# Changing a nanobody at its interface with a MarR-family regulator

The target, a MarR-family DNA-binding transcriptional regulator from Micromonospora avicenniae (possibly one domain of it): MRFIRNFGLHQPDRTPCGQPLPVSEAHALAEIARDGHLRQAELTRRLRLEKSTISRLVTNLERRGWITRQAASEDGRGVLLQLTEAGVTAAALQAEARRTRFTTLLARIPDDQRASVVHALQTLAEAADEKP

The starting binder, a 122-residue nanobody: EVQLQASGGGFVQPGGSLRLSCAASGATSNIRVMGWFRQAPGKEREFVSAIPRYDANIHYYADSVKGRFTISRDNSKNTVYLQMNSLRAEDTATYYCAWIAIYSSGSIYIYWGQGTQVTVSS

Folding the sequences together gives this model.
């Protein structure tokens, strides 16, 4: 658990423009950006957070102008979340910020070990993406 | 594939101005965002400014450059610009343009220019 906790502390908690962006909001933005649009119920499932927490994250992202809410047109139930052009930009810039923080961590590792660590993390990430 | 050519750097006195250009060639259809980053010696690359390809009214600036720098683009020329006014010594850096693609899979890829040096010194 020490690795998981400490690795999480290296995630950016600000936009590159200097505005506060809690890690949980950044994760929600990234999940919506992966699909370009996403049902709010699916976001809840992916992040494994309480519905009230998800509702607050979505409200905050909408207030920033990064997503919009729409009623799901096919069945008239649920909420569809979609990125605005500002949200596309914010997601892309935040992804680069996360990449930079990861590269900084790798720089603390001896050069001859970095490829092995990256491969191991890729393998672990693939295993973590599998459904139970 | 996208290739980027940045230009317009140079030496300038404090308070002066420079205009950077970055032209893209190749397959630009998936590009959604264009922007500028900079890196001073011994420091990490930092964000400067960005503009979405498809919304001319949205501009992003790092706090350190707001009010002094203006980003713009000309999509017909596949070119992004950075007008830098009221330059200060702390603006001295290599400036990199970045063209950010978002593919239908959701993958994000950044094409980086080779950089252009901006030096602000008396």
């Amino acid at each position: 658990m020490r690795f998981i906790r400490n690795f999480g502390l290296h995630q950016p908690d600000r936009t590159p423009c200097g505005q506060p962006l809690p890690v949980s909001e950044a994760h929600a933005l990234a999940e919506i950006a992966r699909d370009g649009h996403l049902r709010q119920a699916e976001l809840t499932r992916r992040l494994r957070l309480e519905k009230s927490t998800i509702s607050r994250l979505v409200t905050n992202l909408e207030r920033r102008g990064w997503i919009t809410r729409q009623a799901a047109s096919e069945d008239g139930r649920g909420v569809l979340l979609q990125l605005t052009e500002a949200g596309v930009t914010a997601a892309a810039l935040q992804a680069e910020a996360r990449r930079t923080r990861f590269t900084t961590l790798l720089a603390r590792i001896p050069d001859d070990q970095r490829a092995s660590v990256v491969h191991a993390l890729q393998t672990l990430a693939e295993a973590a993406d599998e459904k139970p | 594939e996208v290739q980027l050519q940045a230009s317009g750097g140079g030496f300038v006195q404090p308070g002066g101005s420079l205009r950077l250009s970055c032209a893209a060639s190749g397959a630009t259809s998936n590009i959604r965002v264009m922007g500028w980053f900079r890196q001073a010696p011994g420091k990490e690359r930092e964000f400067v400014s960005a503009i979405p390809r498809y919304d001319a009214n949205i501009h992003y600036y790092a706090d350190s450059v707001k009010g002094r720098f203006t980003i713009s683009r000309d999509n017909s020329k596949n070119t992004v610009y950075l007008q830098m006014n009221s330059l200060r010594a702390e603006d001295t850096a290599t400036y990199y343009c970045a063209w950010i693609a978002i593919y239908s899979s959701g993958s994000i890829y950044i094409y980086w220019g080779q950089g252009t040096q901006v030096t602000v010194s008396s």

The modelled site centred on a helical stretch of the target. Glu85 lay at one end, followed by a largely nonpolar face formed by Ala86, Val88, Thr89, Ala92 and Leu93, then Glu96 and Thr104. A loop carrying Pro16 and Cys17 bordered it. The nanobody covered this surface with its three binding loops (CDR1, CDR2 and CDR3) and part of its framework. Residues are numbered sequentially along each chain, not by an antibody scheme.

Every structure and every judgment of binding here came from computation, not experiment. Each step was compared with the parent sequence, meaning the best design up to that point.

## 1. Positions 54 and 102

Changing binder tyrosine 54 to arginine and isoleucine 102 to threonine was computed to be unfavorable. Tyr54, in CDR2, had only grazed the target's Glu85, and arginine found no lasting partner despite its complementary charge. In CDR3, Thr102 rested more fully on the target's Val88 than isoleucine had.

Binder Arg32 added packing against Glu85, but binder Asp55 and Ile58 left that residue, and binder Ala50 left the target's Leu93. A loosened CDR2 may have been the cost, though neither change was tested alone.

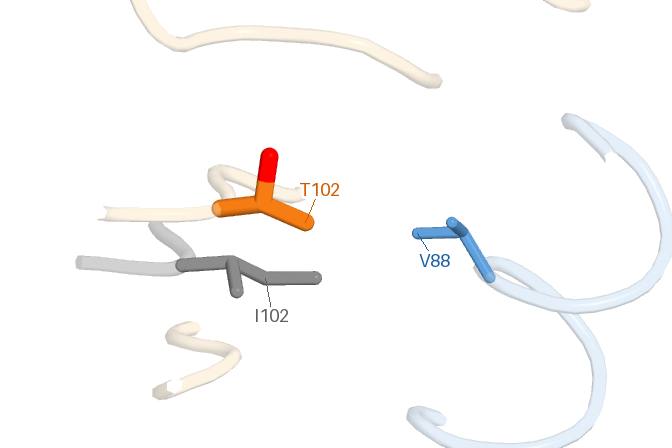
Isoleucine 102 to threonine beside target Val88, with the old side chain in gray, the new one in orange and target residues in blue. These views use one predicted model apiece and draw its polar contacts as dashes; only those that persist from model to model count as bonds in the text.

## 2. Position 52

With binder proline 52 changed to leucine, the design ranked far lower. This CDR2 proline had lightly brushed the target's Glu85 and Thr89, and the variant could not be placed reliably on the target. Proline restricts the backbone and leucine takes more room, so loop shape or crowding may have mattered in this parent.

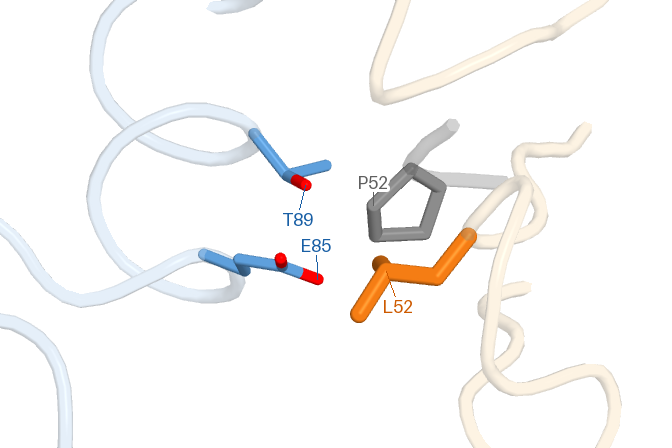
Proline 52 to leucine, with target Glu85 and Thr89.

## 3. Positions 30 and 52

Binder asparagine 30 to glycine, together with proline 52 to leucine, was computed to be strongly unfavorable. Asn30, in CDR1, had no consistent contact to lose, and again no dependable pose emerged. Leu52 alone had given the same result, so all that could be said of the flexible glycine was that it did not compensate.

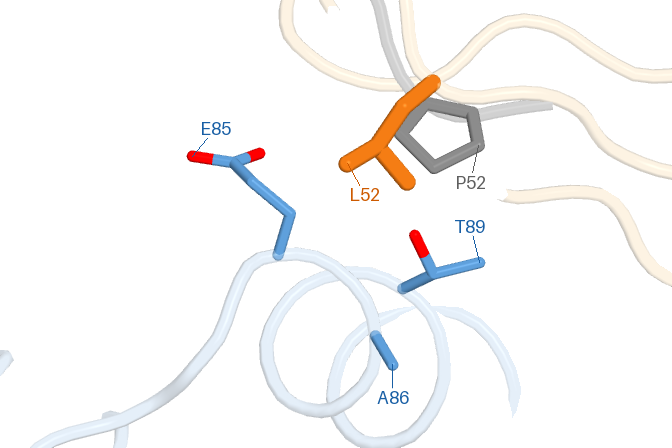
Proline 52 to leucine, with the variant laid onto the earlier design's pose beside target Glu85, Ala86 and Thr89.

## 4. Position 108

Changing binder isoleucine 108 to proline gave a design that ranked higher. Ile108, in CDR3, had leaned on the target's Ala92, and proline reached both Ala92 and Ala95. Alanines leave a low, nonpolar patch on a helix, which a compact ring can approach closely. Proline may also have steadied the loop.

Elsewhere, binder Tyr54 settled against the target's Glu85, while binder Tyr60 lost its packing against Ala86. Pro108 was carried forward in the new parent sequence.

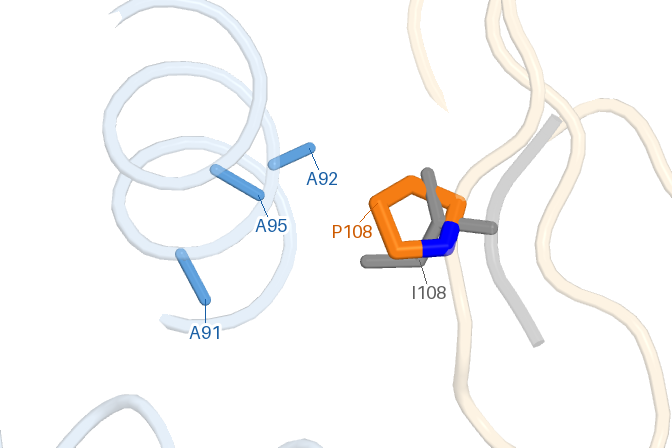
Isoleucine 108 to proline, with target Ala91, Ala92 and Ala95.

## 5. Position 32

Binder arginine 32 to tryptophan was computed to be highly unfavorable. From CDR1, arginine had formed a salt bridge with the target's Glu85 while lying against Val88. Tryptophan offered plenty of nonpolar surface but no charge, and the complex could no longer be modelled with confidence. The lost ion pair was a likely cause, though the ring's bulk may have contributed.

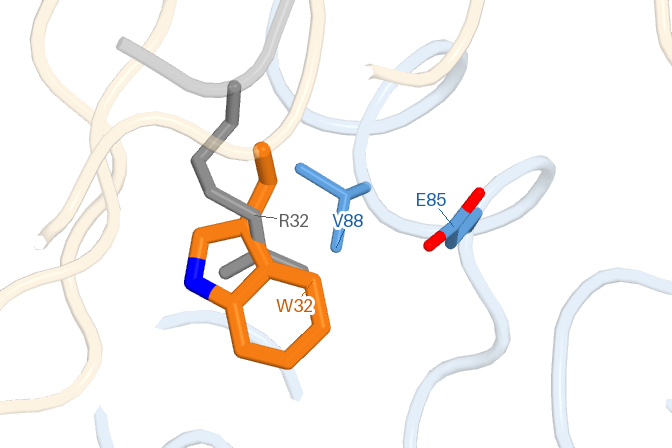
Arginine 32 to tryptophan, with target Glu85 and Val88.

## 6. Position 32

The variant with binder arginine 32 changed to asparagine ranked much lower. It too lacked a reliable pose. Asparagine is small and polar, so excess bulk could not explain both replacements. Each removed a positive charge on a long, flexible chain, suggesting that this combination was what suited the target's Glu85 and Val88.

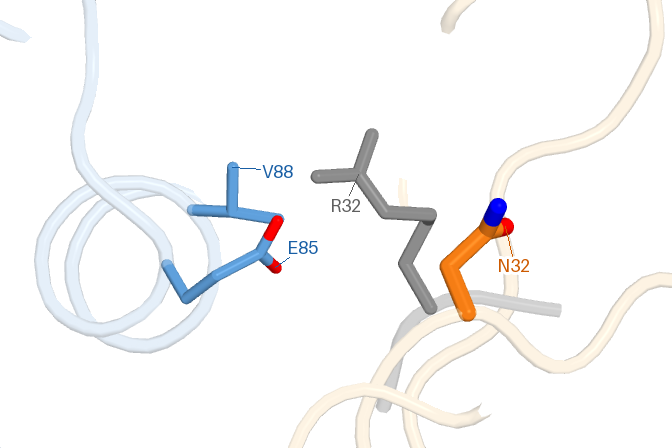
Arginine 32 to asparagine, with target Glu85 and Val88.

## 7. Positions 58 and 108

Pairing binder isoleucine 58 to threonine with proline 108 to isoleucine was computed to be very unfavorable. In the parent, Ile58 of CDR2 had covered the target's Glu85 and Ala86, and Pro108 had covered Ala92 and Ala95. The variant's placement was too uncertain to read contacts from. Undoing the earlier gain at 108 plausibly contributed, but the share due to Thr58 could not be separated.

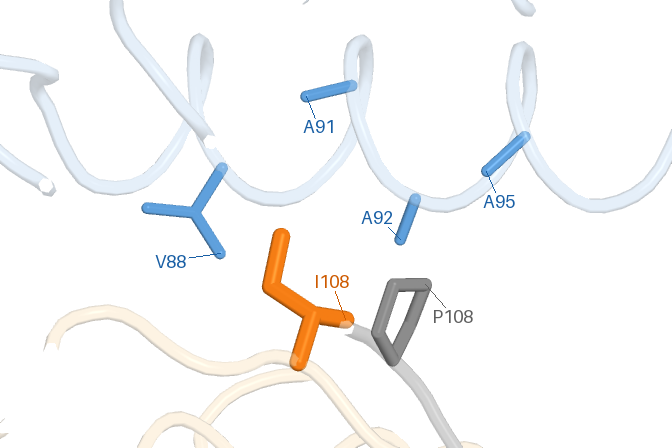
Proline 108 to isoleucine, with target Val88, Ala91, Ala92 and Ala95.

## 8. Positions 54 and 105

When binder tyrosine 54 was changed to valine and serine 105 to aspartate, the design ranked far lower. Tyr54 had rested on the target's Glu85, and Ser105, in CDR3, had been at the fringe of the target's Arg34. Aspartate might have been expected to pair with that arginine, yet no trustworthy pose resulted. Losing the aromatic ring or adding negative charge near an acidic helix could each have been responsible.

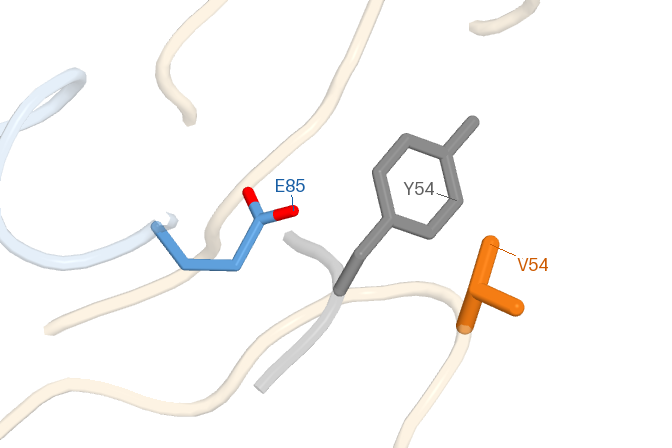
Tyrosine 54 to valine, with target Glu85.

## 9. Positions 33 and 58

Binder valine 33 to alanine, combined with isoleucine 58 to threonine, was computed to be favorable. In CDR1, alanine kept valine's contact with the target's Thr89. Thr58 stayed on the target's Ala86 but gave up Glu85.

Relative to the parent, binder Glu44 gained a hydrogen bond to the target's Thr104, and binder Phe47 and Tyr60 closed onto Cys17, all contacts also seen in the starting design. The smaller side chains may have let the framework sit more snugly, although neither could be credited alone. Both joined Pro108 in the parent sequence.

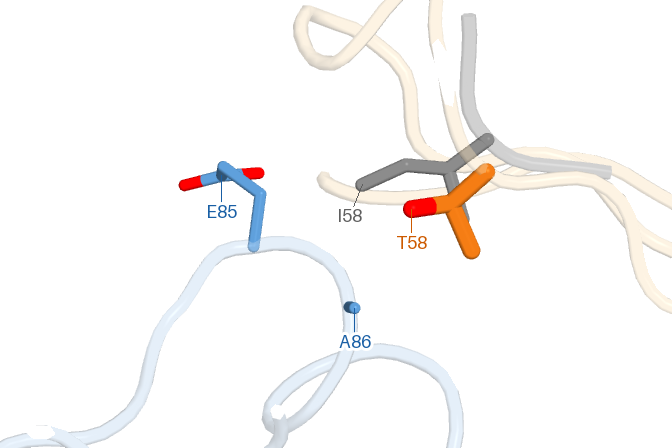
Isoleucine 58 to threonine, with target Glu85 and Ala86.

## 10. Position 52

Binder proline 52 to leucine, made in this parent, left the ranking essentially unchanged. Proline had contacted the target's Glu85, and leucine extended to Ala86 and Thr89 as well. Binder Arg32 added packing on Glu85, and in CDR3 new hydrogen bonds linked the Ser105 backbone to target His37 and Ser107 to the backbone of target Arg34.

In exchange, binder Thr58 left Ala86, and binder Tyr60 lost its hydrogen bonds to target Trp66 and the Ala86 backbone. The contrast with step 2 showed that a change depends on its surroundings: the smaller residues at 33 and 58 may have made room for leucine. The parent kept proline.

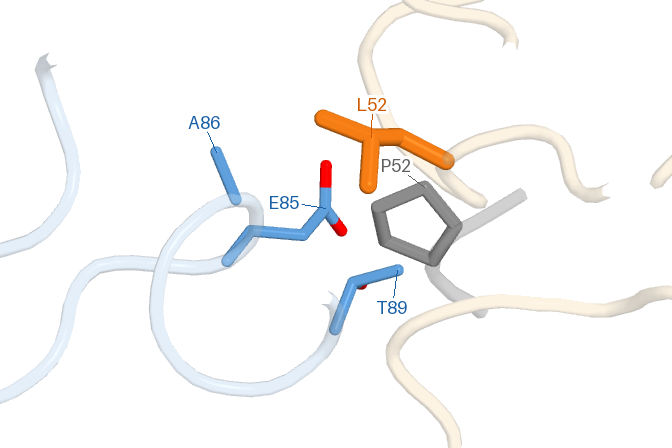
Proline 52 to leucine, with target Glu85, Ala86 and Thr89.

## 11. Position 52

Changing binder proline 52 to valine was computed to be roughly neutral. Valine only skimmed the target's Glu85 and Thr89. Binder Ser107 again bonded to the Arg34 backbone, and binder Ile110 reached the target's Ala92, but Thr58 and Tyr60 lost the same contacts as with leucine. Gains in CDR3 apparently offset those losses, and the parent was retained.

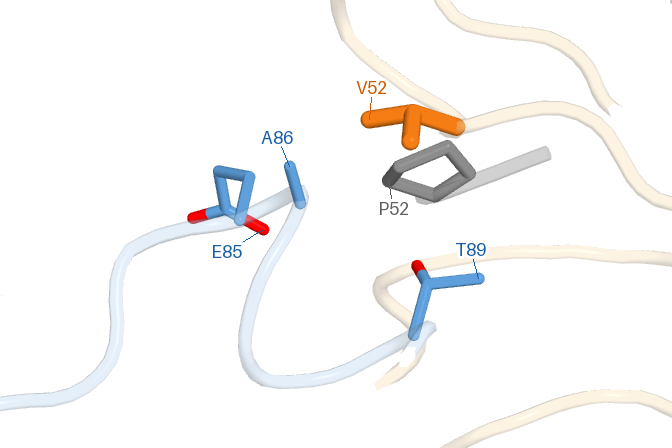
Proline 52 to valine, with target Glu85, Ala86 and Thr89.

## 12. Position 33

With binder alanine 33 changed to leucine, the design ranked much lower. The nanobody adopted a different pose, in which Leu33 had left the target's Thr89 and made only glancing contact with the target's own Ala33 and Leu83. Since valine and alanine had both fitted against Thr89, leucine was probably too long for that space.

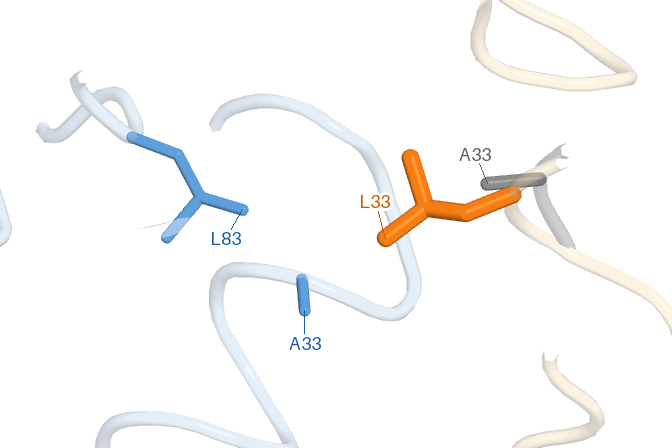
Alanine 33 to leucine, with the old binder laid onto the new pose beside target Ala33 and Leu83.

## 13. Position 106

Binder glycine 106 to threonine made no clear difference to the ranking. This CDR3 glycine had lain at the edge of the target's Ala33 and Arg34, and threonine kept just a faint contact with Arg34. The position seemed peripheral enough to accept a side chain without profiting from it, and the change was not kept.

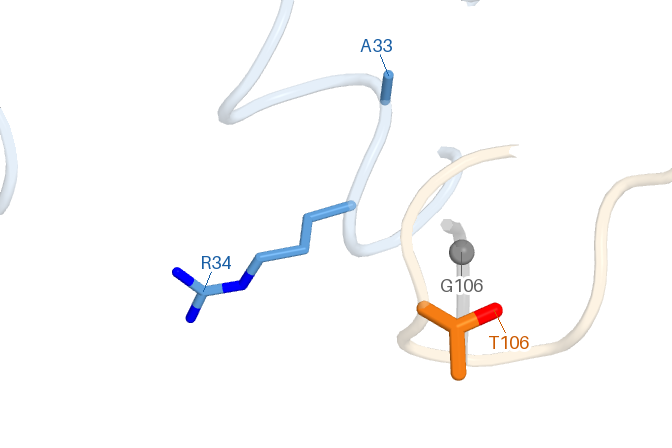
Glycine 106 to threonine, with target Ala33 and Arg34.

## 14. Positions 58 and 108

Changing binder threonine 58 to lysine and proline 108 to phenylalanine was computed to be strongly unfavorable. Lys58 stayed against the target's Ala86 without forming a salt bridge to neighboring Glu85. Phe108 spread over the target's Ala33, Val88, Ala91 and Ala92 but lost Ala95. Binder Tyr60 picked up the target's Gln19 and lost its bond to Trp66.

Wider contact thus did not mean a better predicted fit. The larger side chains may have shifted the nanobody, but the two effects could not be disentangled.

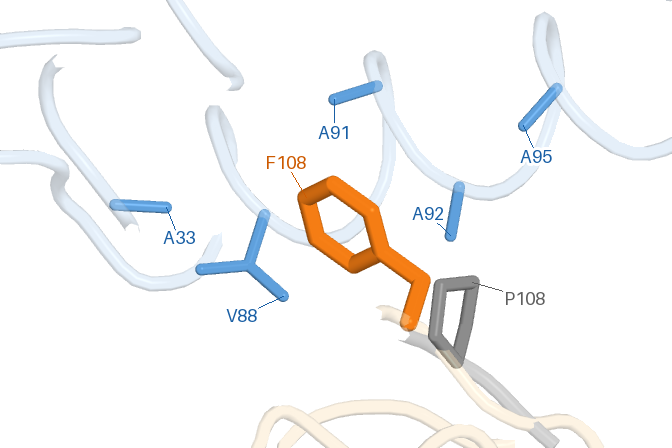
Proline 108 to phenylalanine, with target Ala33, Val88, Ala91, Ala92 and Ala95.

## 15. Positions 52 and 108

The design combining binder proline 52 to glycine with proline 108 to isoleucine ranked far lower. Gly52 retained only a trace of contact with the target's Glu85. Ile108 lay on the target's Val88 and Ala92 rather than Ala92 and Ala95, and binder Ile110 moved from Glu96 to Ala92. Removing both prolines may have loosened both loops, and the loss of Ala95 was consistent with step 4.

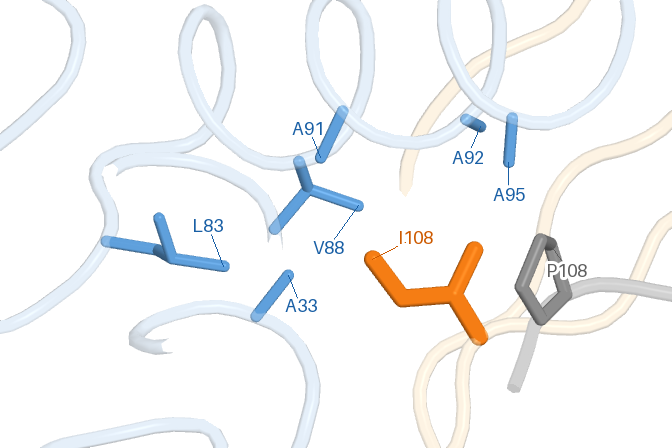
Proline 108 to isoleucine, with target Ala33, Leu83, Val88, Ala91, Ala92 and Ala95.

## The resulting design

The best design overall came from step 9 and carried valine 33 to alanine, isoleucine 58 to threonine and isoleucine 108 to proline. It ranked far higher than the start, with a moderately confident predicted interface.

Its sequence: EVQLQASGGGFVQPGGSLRLSCAASGATSNIRAMGWFRQAPGKEREFVSAIPRYDANTHYYADSVKGRFTISRDNSKNTVYLQMNSLRAEDTATYYCAWIAIYSSGSPYIYWGQGTQVTVSS

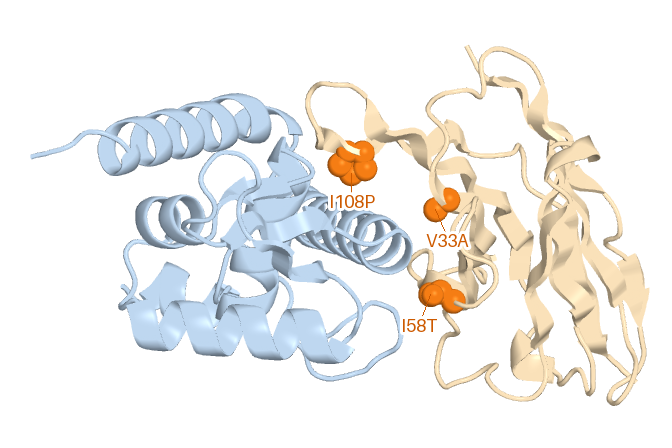
The whole final complex, with the target in pale blue, the binder in pale orange and side chains that differ from the start as orange spheres.

## What this target wants from a binder

The predictions favored a close fit along the target helix, with a long, positive side chain at binder position 32 to meet Glu85 and Val88. They favored a small residue at 33 against Thr89 and proline at 108 against Ala92 and Ala95. Threonine at 58, over Ala86, was favored in company with Ala33 and Pro108.

The framework carried much of the remaining modelled interface, though it was never varied. Binder Phe47 and Tyr60 covered target Cys17 and Leu93, with Tyr60 also hydrogen bonding to Trp66 and the Ala86 backbone. Binder Phe37 and the CDR3 residue Ile110 lay against Glu96, and binder Glu44 bonded to Thr104. Binder Arg45 sat near the like-charged target Arg99, a possible repulsion that went untested.

The predictions argued against replacing Arg32 or putting leucine at 33. Every paired change that removed Pro108 or Tyr54 also ranked lower. Position 106 accepted threonine, and position 52 accepted leucine or valine once Ala33, Thr58 and Pro108 were present, but none of these improved predicted binding.